Editing an antibody Fv against a DUF977 family protein

The starting design is an antibody Fv, numbered sequentially along each chain, modelled against a DUF977 family protein from Enterobacteriaceae. Every structure and binding outcome here is a prediction, with no experimental measurement behind it.

Target sequence: MEQSLKKRILKYIRIMQPVKLSTLLSDLNIDRESYYAATLFLRQERKIIQAGRFGIFAGDEAYMEWRAKHGRQINNNVP

Starting design: VH: QVQLQQSGPDVVRPGVSVKISCKGSGYNFTNSFMHWVKQSHAKSLEWIGVIYPGSSKIKYNQKFKGKAAITVDKSSSTAYLELARLTSEDSAIYYCASAGLDDDVEYWGQGTSVTVSS VL: DIVLTQSPATLSVTPGDSVSLSCRASQTVGYYLHWYQQKSHESPRLLIKYASDKASGIPSRFSGSGSGTDFTLSINSVETEDFGMYFCQQVMNKNYTFGAGTKLELK

Co-folded model of the target and the binder:
Amino acid sequence: MEQSLKKRILKYIRIMQPVKLSTLLSDLNIDRESYYAATLFLRQERKIIQAGRFGIFAGDEAYMEWRAKHGRQINNNVP
Amino acid sequence: QVQLQQSGPDVVRPGVSVKISCKGSGYNFTNSFMHWVKQSHAKSLEWIGVIYPGSSKIKYNQKFKGKAAITVDKSSSTAYLELARLTSEDSAIYYCASAGLDDDVEYWGQGTSVTVSS
Amino acid sequence: DIVLTQSPATLSVTPGDSVSLSCRASQTVGYYLHWYQQKSHESPRLLIKYASDKASGIPSRFSGSGSGTDFTLSINSVETEDFGMYFCQQVMNKNYTFGAGTKLELK
């Protein structure tokens, strides 16, 4: 059950990254509490990266690749 | 049973736009990804992009930015691919494909042939 | 973009033969690689997801292996219905790409 939600959340982020938490919660029809409960270990293991205004990413490698493309002139266009 | 029914073939002149439809049935349209894929005359496959119909959040292949526009109409469970300023390089078969968050099965439309005649 | 190189381009076999199709990525894709079958005049069909997981309804003679940059699709005892094109696709990052395909044909 929680494992199923955890897998759905990770798959959604992998495909839609960068993504705002509000968009994720709306698309998956879950509340913030459920998201944080299901992703606790994913976030601790850095399989999910919450980069503030830049959005949510599926791991360090994805986030670092995104940052390299956007350099120091980061466009805050995360939906 | 899941079905993705695409609009029929189009033969169009260079420089115009075409809009392809993909109607989904037999599954939860708003809780599944919808992908678009181009297959050119060389049989090569190219991923165009993906939309999540709930929020209409879209991710495009960088190559297709400015060429393709993906939209959905949730009330009719229909996804659309619009191709702008067509050239002969756009002549291809275009597929829609859906995959759920929990599903390990992808469903594909039958394909829509677009022919850009000189 | 990540380039996927499939080899051989064409594989001519007799039913009953066992074969292996190769897909090599230009950089690591982990296990984020799918295999598709496309028969003449049909839409692609997902065979293997995430390098080794068979999709629903796929016969046991199909299997996938590999990770990182080198991947293999194996068909044990080819049947006549298996002839067609086979494509690999990487889904590691946002610009998903496909290989050019391997054609499996009757010898």

The Fv sits on a largely helical surface. Heavy F33, V50 and Y52 cover target Y12, I15 and M16, while heavy CDR3 meets the positively charged target R8 and K11. Heavy S55 hydrogen-bonds to target D27, and heavy K57 and K59 to the backbone of a target loop. Light Y32 rests against target R14, and light K94 lies near target K69. Each mutant is compared with the parent sequence, the best design up to that point.

1. The heavy-chain edits are I to F at position 51 and G to Q at position 54. The old residues only graze target M16 and D27, respectively. The mutant scores far below the parent sequence. F51 finds no steady contact, Q54 brushes target S26 and D27, and heavy V50 and K57 lose their packing on target M16. The larger side chains may distort CDR2, though neither can be blamed alone.

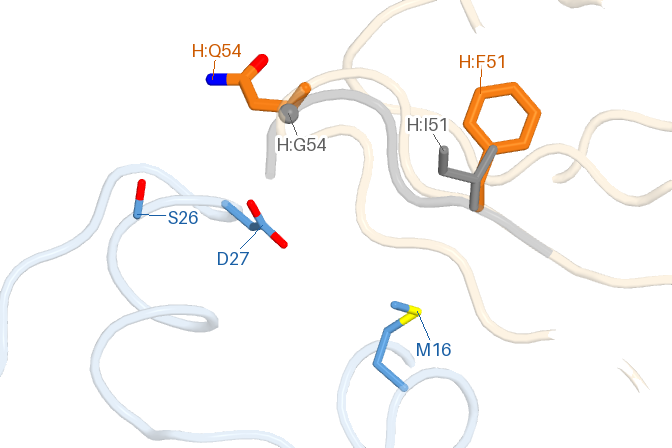
Heavy I51F and G54Q with target M16, S26 and D27, showing old side chains in gray, new ones in orange and target residues in blue. In every panel, a dashed line is a polar contact in that particular model; the text goes by what most predictions agree on, which may be fewer bonds.

2. Heavy G100, whose backbone hydrogen-bonds to target K11, is edited to E. This is predicted to impair binding. The backbone bond persists and heavy D103 and D104 engage K11, but heavy V50 leaves target M16. Another negative charge may be unwelcome in this already acidic loop.

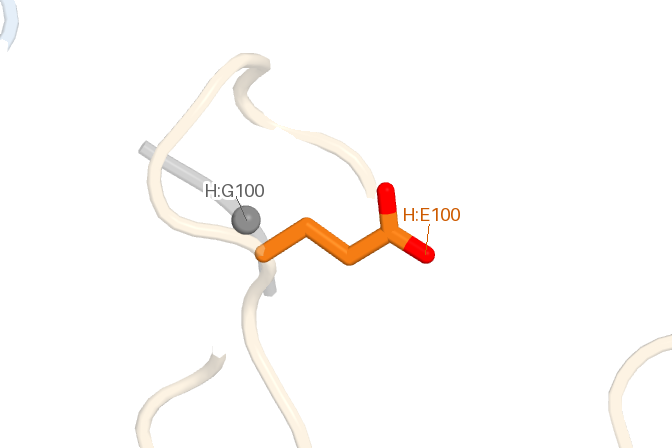
Heavy G100E, with no target residue close enough to draw.

3. The heavy chain takes A to V at position 99 and L to I at position 101. A99 has no steady contact, while L101 packs against target R8, K11, Y12 and L28. The pair is predicted to improve binding and enters the parent sequence. V99 grazes K11, I101 keeps R8 and Y12, and heavy D104 gains a salt bridge to K11. The β-branched side chains may steady CDR3, but their contributions are not separated.

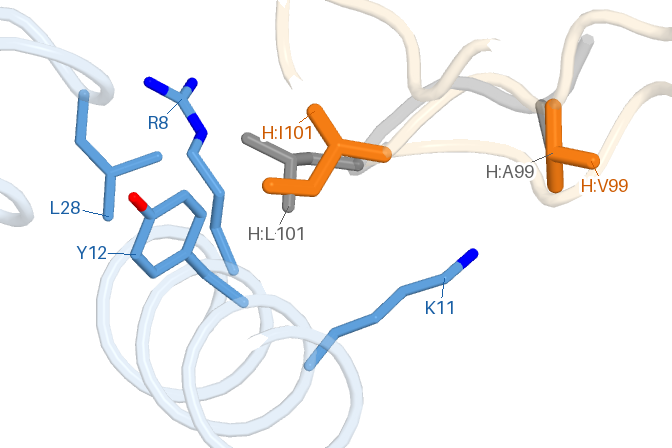
Heavy A99V and L101I with target R8, K11, Y12 and L28.

4. The light-chain edit is K to S at position 94. In the parent sequence, K94 forms a salt bridge with target E65 but sits near target K69. The mutant scores above the parent sequence and replaces it. S94 lightly touches target Q17, P18 and W66, and the light M92 backbone gains a hydrogen bond to Q17. Relief of lysine–lysine repulsion plausibly outweighs the lost salt bridge.

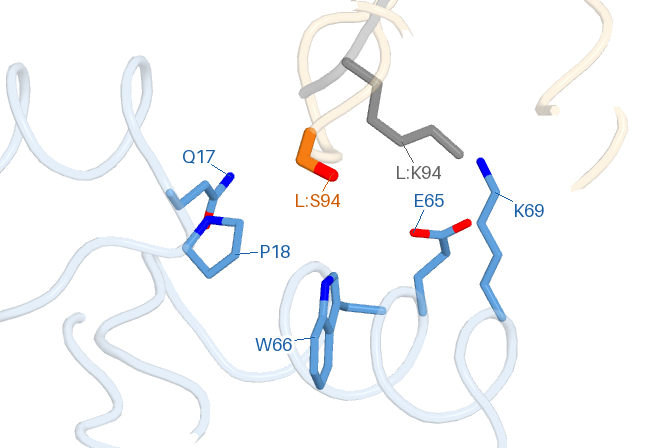
Light K94S with target Q17, P18, E65, W66 and K69.

5. Light G30, in marginal contact with target E61, becomes S. Predicted binding is essentially unchanged, so the parent sequence stays. S30 hydrogen-bonds to E61, while light M92 loses target A62. A bond at this edge may do little more than replace one to water.

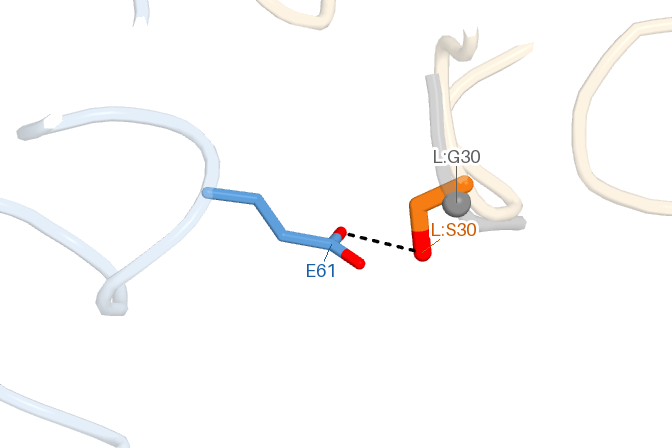
Light G30S with target E61.

6. The heavy-chain edits are Y to F at position 52 and S to G at position 55. Y52 packs against target Y12, D27 and L28, and S55 hydrogen-bonds to D27. The mutant scores level with the parent sequence and is not kept. F52 preserves the packing, and heavy S56 takes over bonding to D27, which may compensate for the missing hydroxyls.

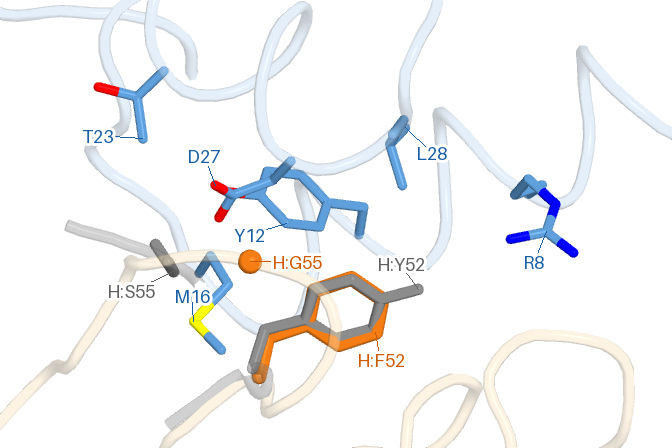
Heavy Y52F and S55G with target R8, Y12, M16, T23, D27 and L28.

7. Heavy Y to F at position 52 is paired with heavy G to E at position 100. Y52 lies against target Y12, D27 and L28, and the G100 backbone bonds to target K11. Together they are predicted to impair binding severely. E100 retains the backbone bond, but F52 keeps only D27, and heavy K57 loses its bonds to the backbone of target M16 and P18. Mutant 2 makes the glutamate a suspect, though F52 may add to the damage.

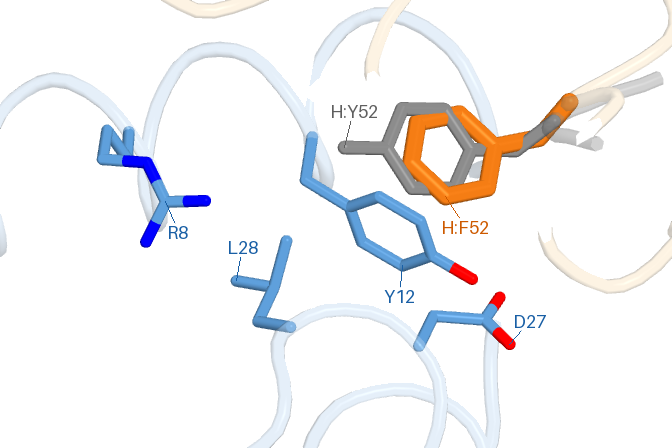
Heavy Y52F with target R8, Y12, D27 and L28.

8. Heavy D102, the salt-bridge partner of target R8, is edited to V. The result scores below the parent sequence. V102 packs against R8 but cannot balance its charge, and the heavy D103 backbone loses its bond to target K11. The charge pairing probably helps position this loop.

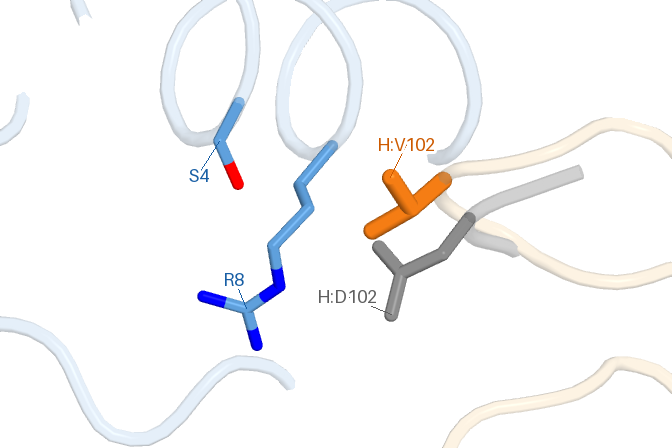
Heavy D102V with target S4 and R8.

9. The edits are D to Y at heavy position 103 and V to N at light position 29. The D103 backbone bonds to target K11, and V29 just reaches target E61. The combination is predicted to impair binding. Y103 only skims target Q3 and K11, N29 has no steady contact, and heavy Y52 slips off target Y12 and L28. Either edit could be shifting the loops.

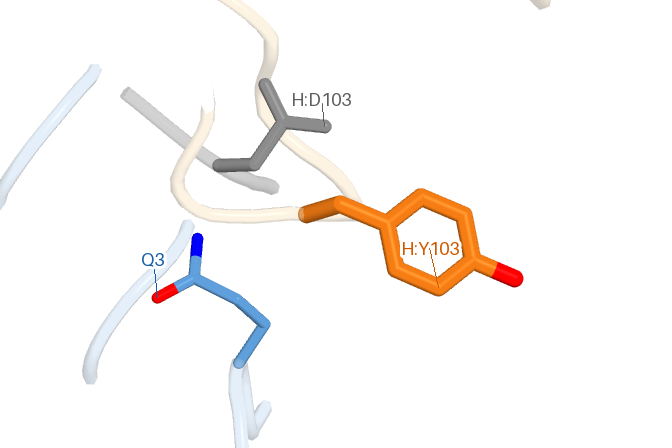
Heavy D103Y with target Q3.

10. Heavy F33, which covers target Y12, I15 and M16, becomes S. This mutant scores far below the parent sequence, and the prediction cannot place it on the target reliably. A small polar side chain presumably leaves the central hydrophobic patch unfilled.

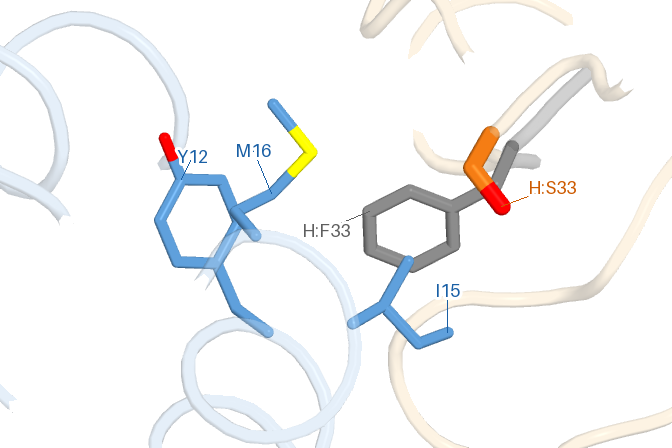
Heavy F33S laid onto the earlier design's pose, with target Y12, I15 and M16.

11. The heavy edit S to G at position 55 is made alone, at the residue that hydrogen-bonds to target D27. Predicted binding holds steady, and the edit is dropped. G55 scarcely reaches D27, while heavy V50 and K57 gain packing on target M16 and T23, respectively. The serine's bond appears dispensable.

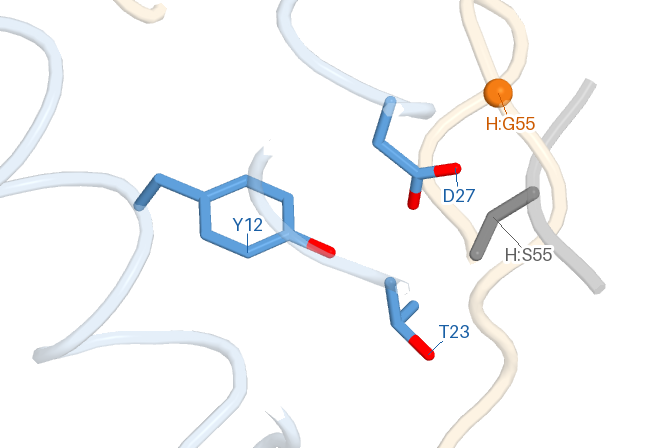
Heavy S55G with target Y12, T23 and D27.

12. Heavy D104, which forms a salt bridge with target K11, becomes E. The mutant scores about the same as the parent sequence, which stays. E104 keeps the bridge, so the extra length seems easily accommodated.

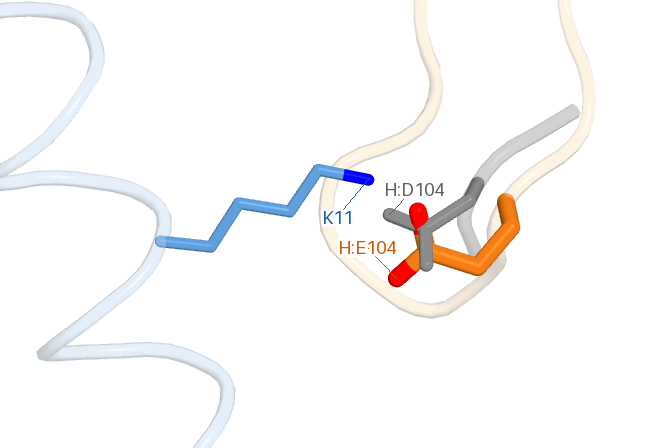
Heavy D104E with target K11.

13. The heavy chain takes Y to F at position 52 and I to L at position 101. Y52 contacts target Y12, D27 and L28, and I101 contacts target R8 and Y12. These edits are predicted to impair binding. Contact with L28 passes from F52 to L101, and heavy K57 loses its bond to the target M16 backbone. Since F52 is tolerated in mutant 6, isoleucine may suit position 101 better, although no mutant isolates it.

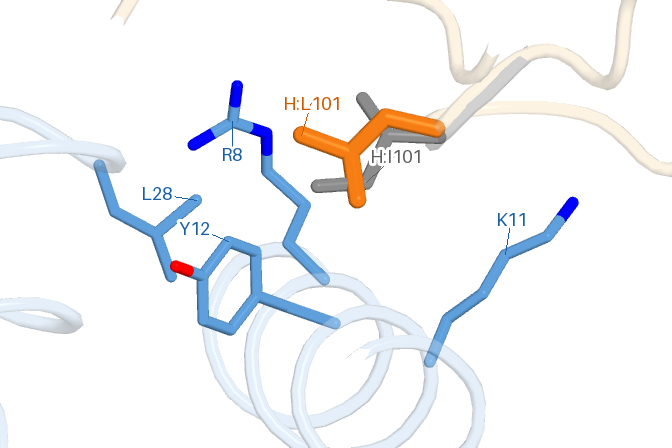
Heavy I101L with target R8, K11, Y12 and L28.

14. Light G30, at the fringe of target E61, is edited to F. The prediction shows no clear change, and the parent sequence stands. F30 packs on E61, but light M92 loses its contacts with target Q17, E61 and A62. As with serine here, gains and losses may cancel.

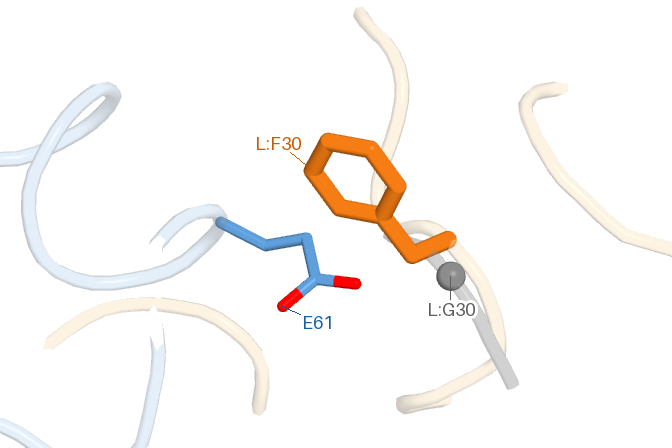
Light G30F with target E61.

15. The heavy edit is G to W at position 100, where the backbone bonds to target K11. This mutant scores on a par with the parent sequence and is set aside. W100 keeps that bond and adds no contact. With so large a residue tolerated, glutamate's penalty probably reflects charge rather than size.

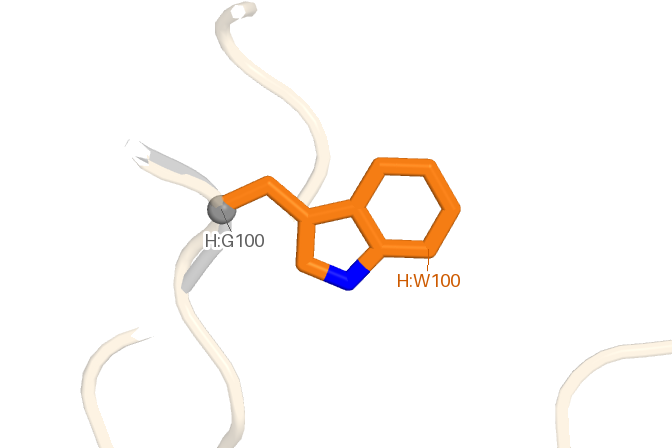
Heavy G100W, with no target residue near enough to draw.

16. Light Y31, which has no steady target contact, becomes Q. The edit is predicted to be neutral and is not carried forward. Q31 also stays clear of the target, which likely explains the indifference.

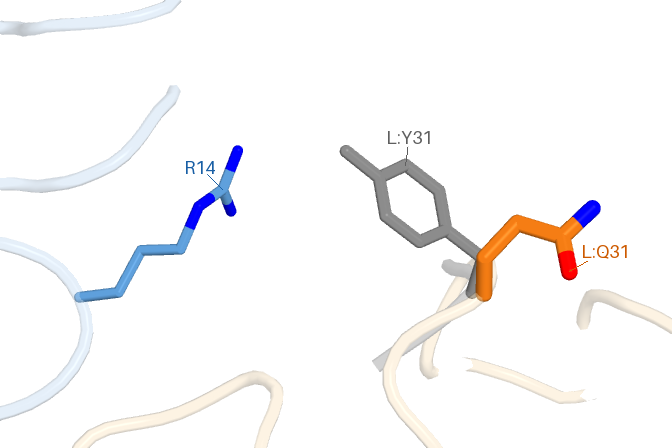
Light Y31Q with target R14.

17. The edits are D to W at heavy position 104 and Y to K at light position 31. D104 pairs with target K11, while Y31 makes no lasting contact. The mutant scores alongside the parent sequence, which is retained. Neither new residue holds a contact, so the K11 salt bridge appears expendable, at least in this combination.

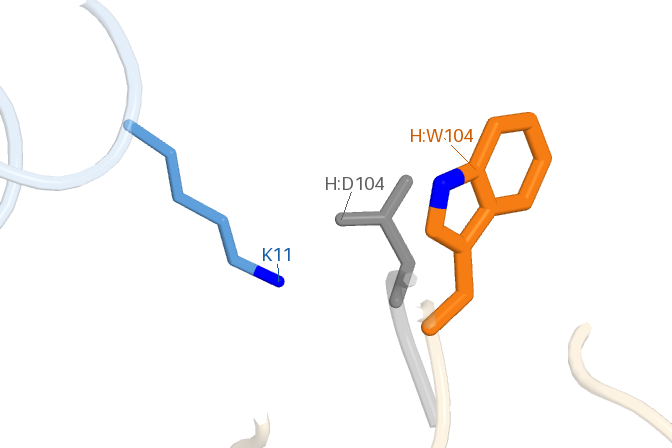
Heavy D104W with target K11.

The best design is mutant 4, carrying heavy A to V at position 99, heavy L to I at position 101 and light K to S at position 94. It scores far above the starting design, and its interface is predicted with confidence.

Final design: VH: QVQLQQSGPDVVRPGVSVKISCKGSGYNFTNSFMHWVKQSHAKSLEWIGVIYPGSSKIKYNQKFKGKAAITVDKSSSTAYLELARLTSEDSAIYYCASVGIDDDVEYWGQGTSVTVSS VL: DIVLTQSPATLSVTPGDSVSLSCRASQTVGYYLHWYQQKSHESPRLLIKYASDKASGIPSRFSGSGSGTDFTLSINSVETEDFGMYFCQQVMNSNYTFGAGTKLELK

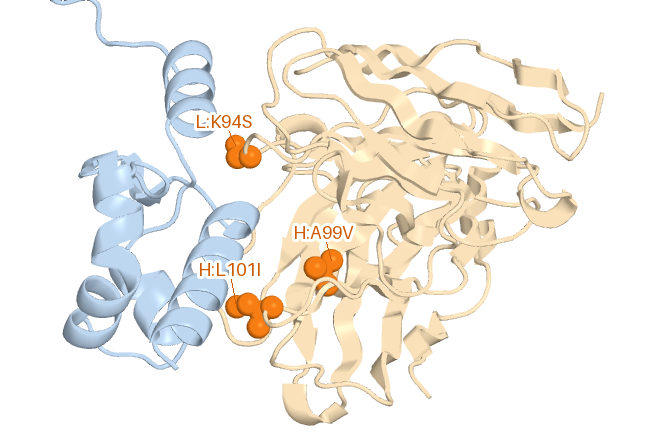
The whole final complex, with the target in pale blue, the binder in pale orange and side chains that differ from the start as orange spheres.

The predictions favor a binder that covers target Y12, I15 and M16 with a large hydrophobic side chain at heavy 33, flanked by an aromatic ring at heavy 52. In heavy CDR3 they favor V99 with I101, aspartate at 102 facing target R8, and backbone hydrogen bonds to target K11. Near target K69, they prefer small, neutral serine to lysine at light 94. Heavy 55 and 104 and light 30 and 31 tolerate the changes tried, without predicted gain. They disfavor serine at heavy 33, glutamate at heavy 100, valine at heavy 102, enlarging heavy 51 and 54 together, and pairing heavy Y103 with light N29.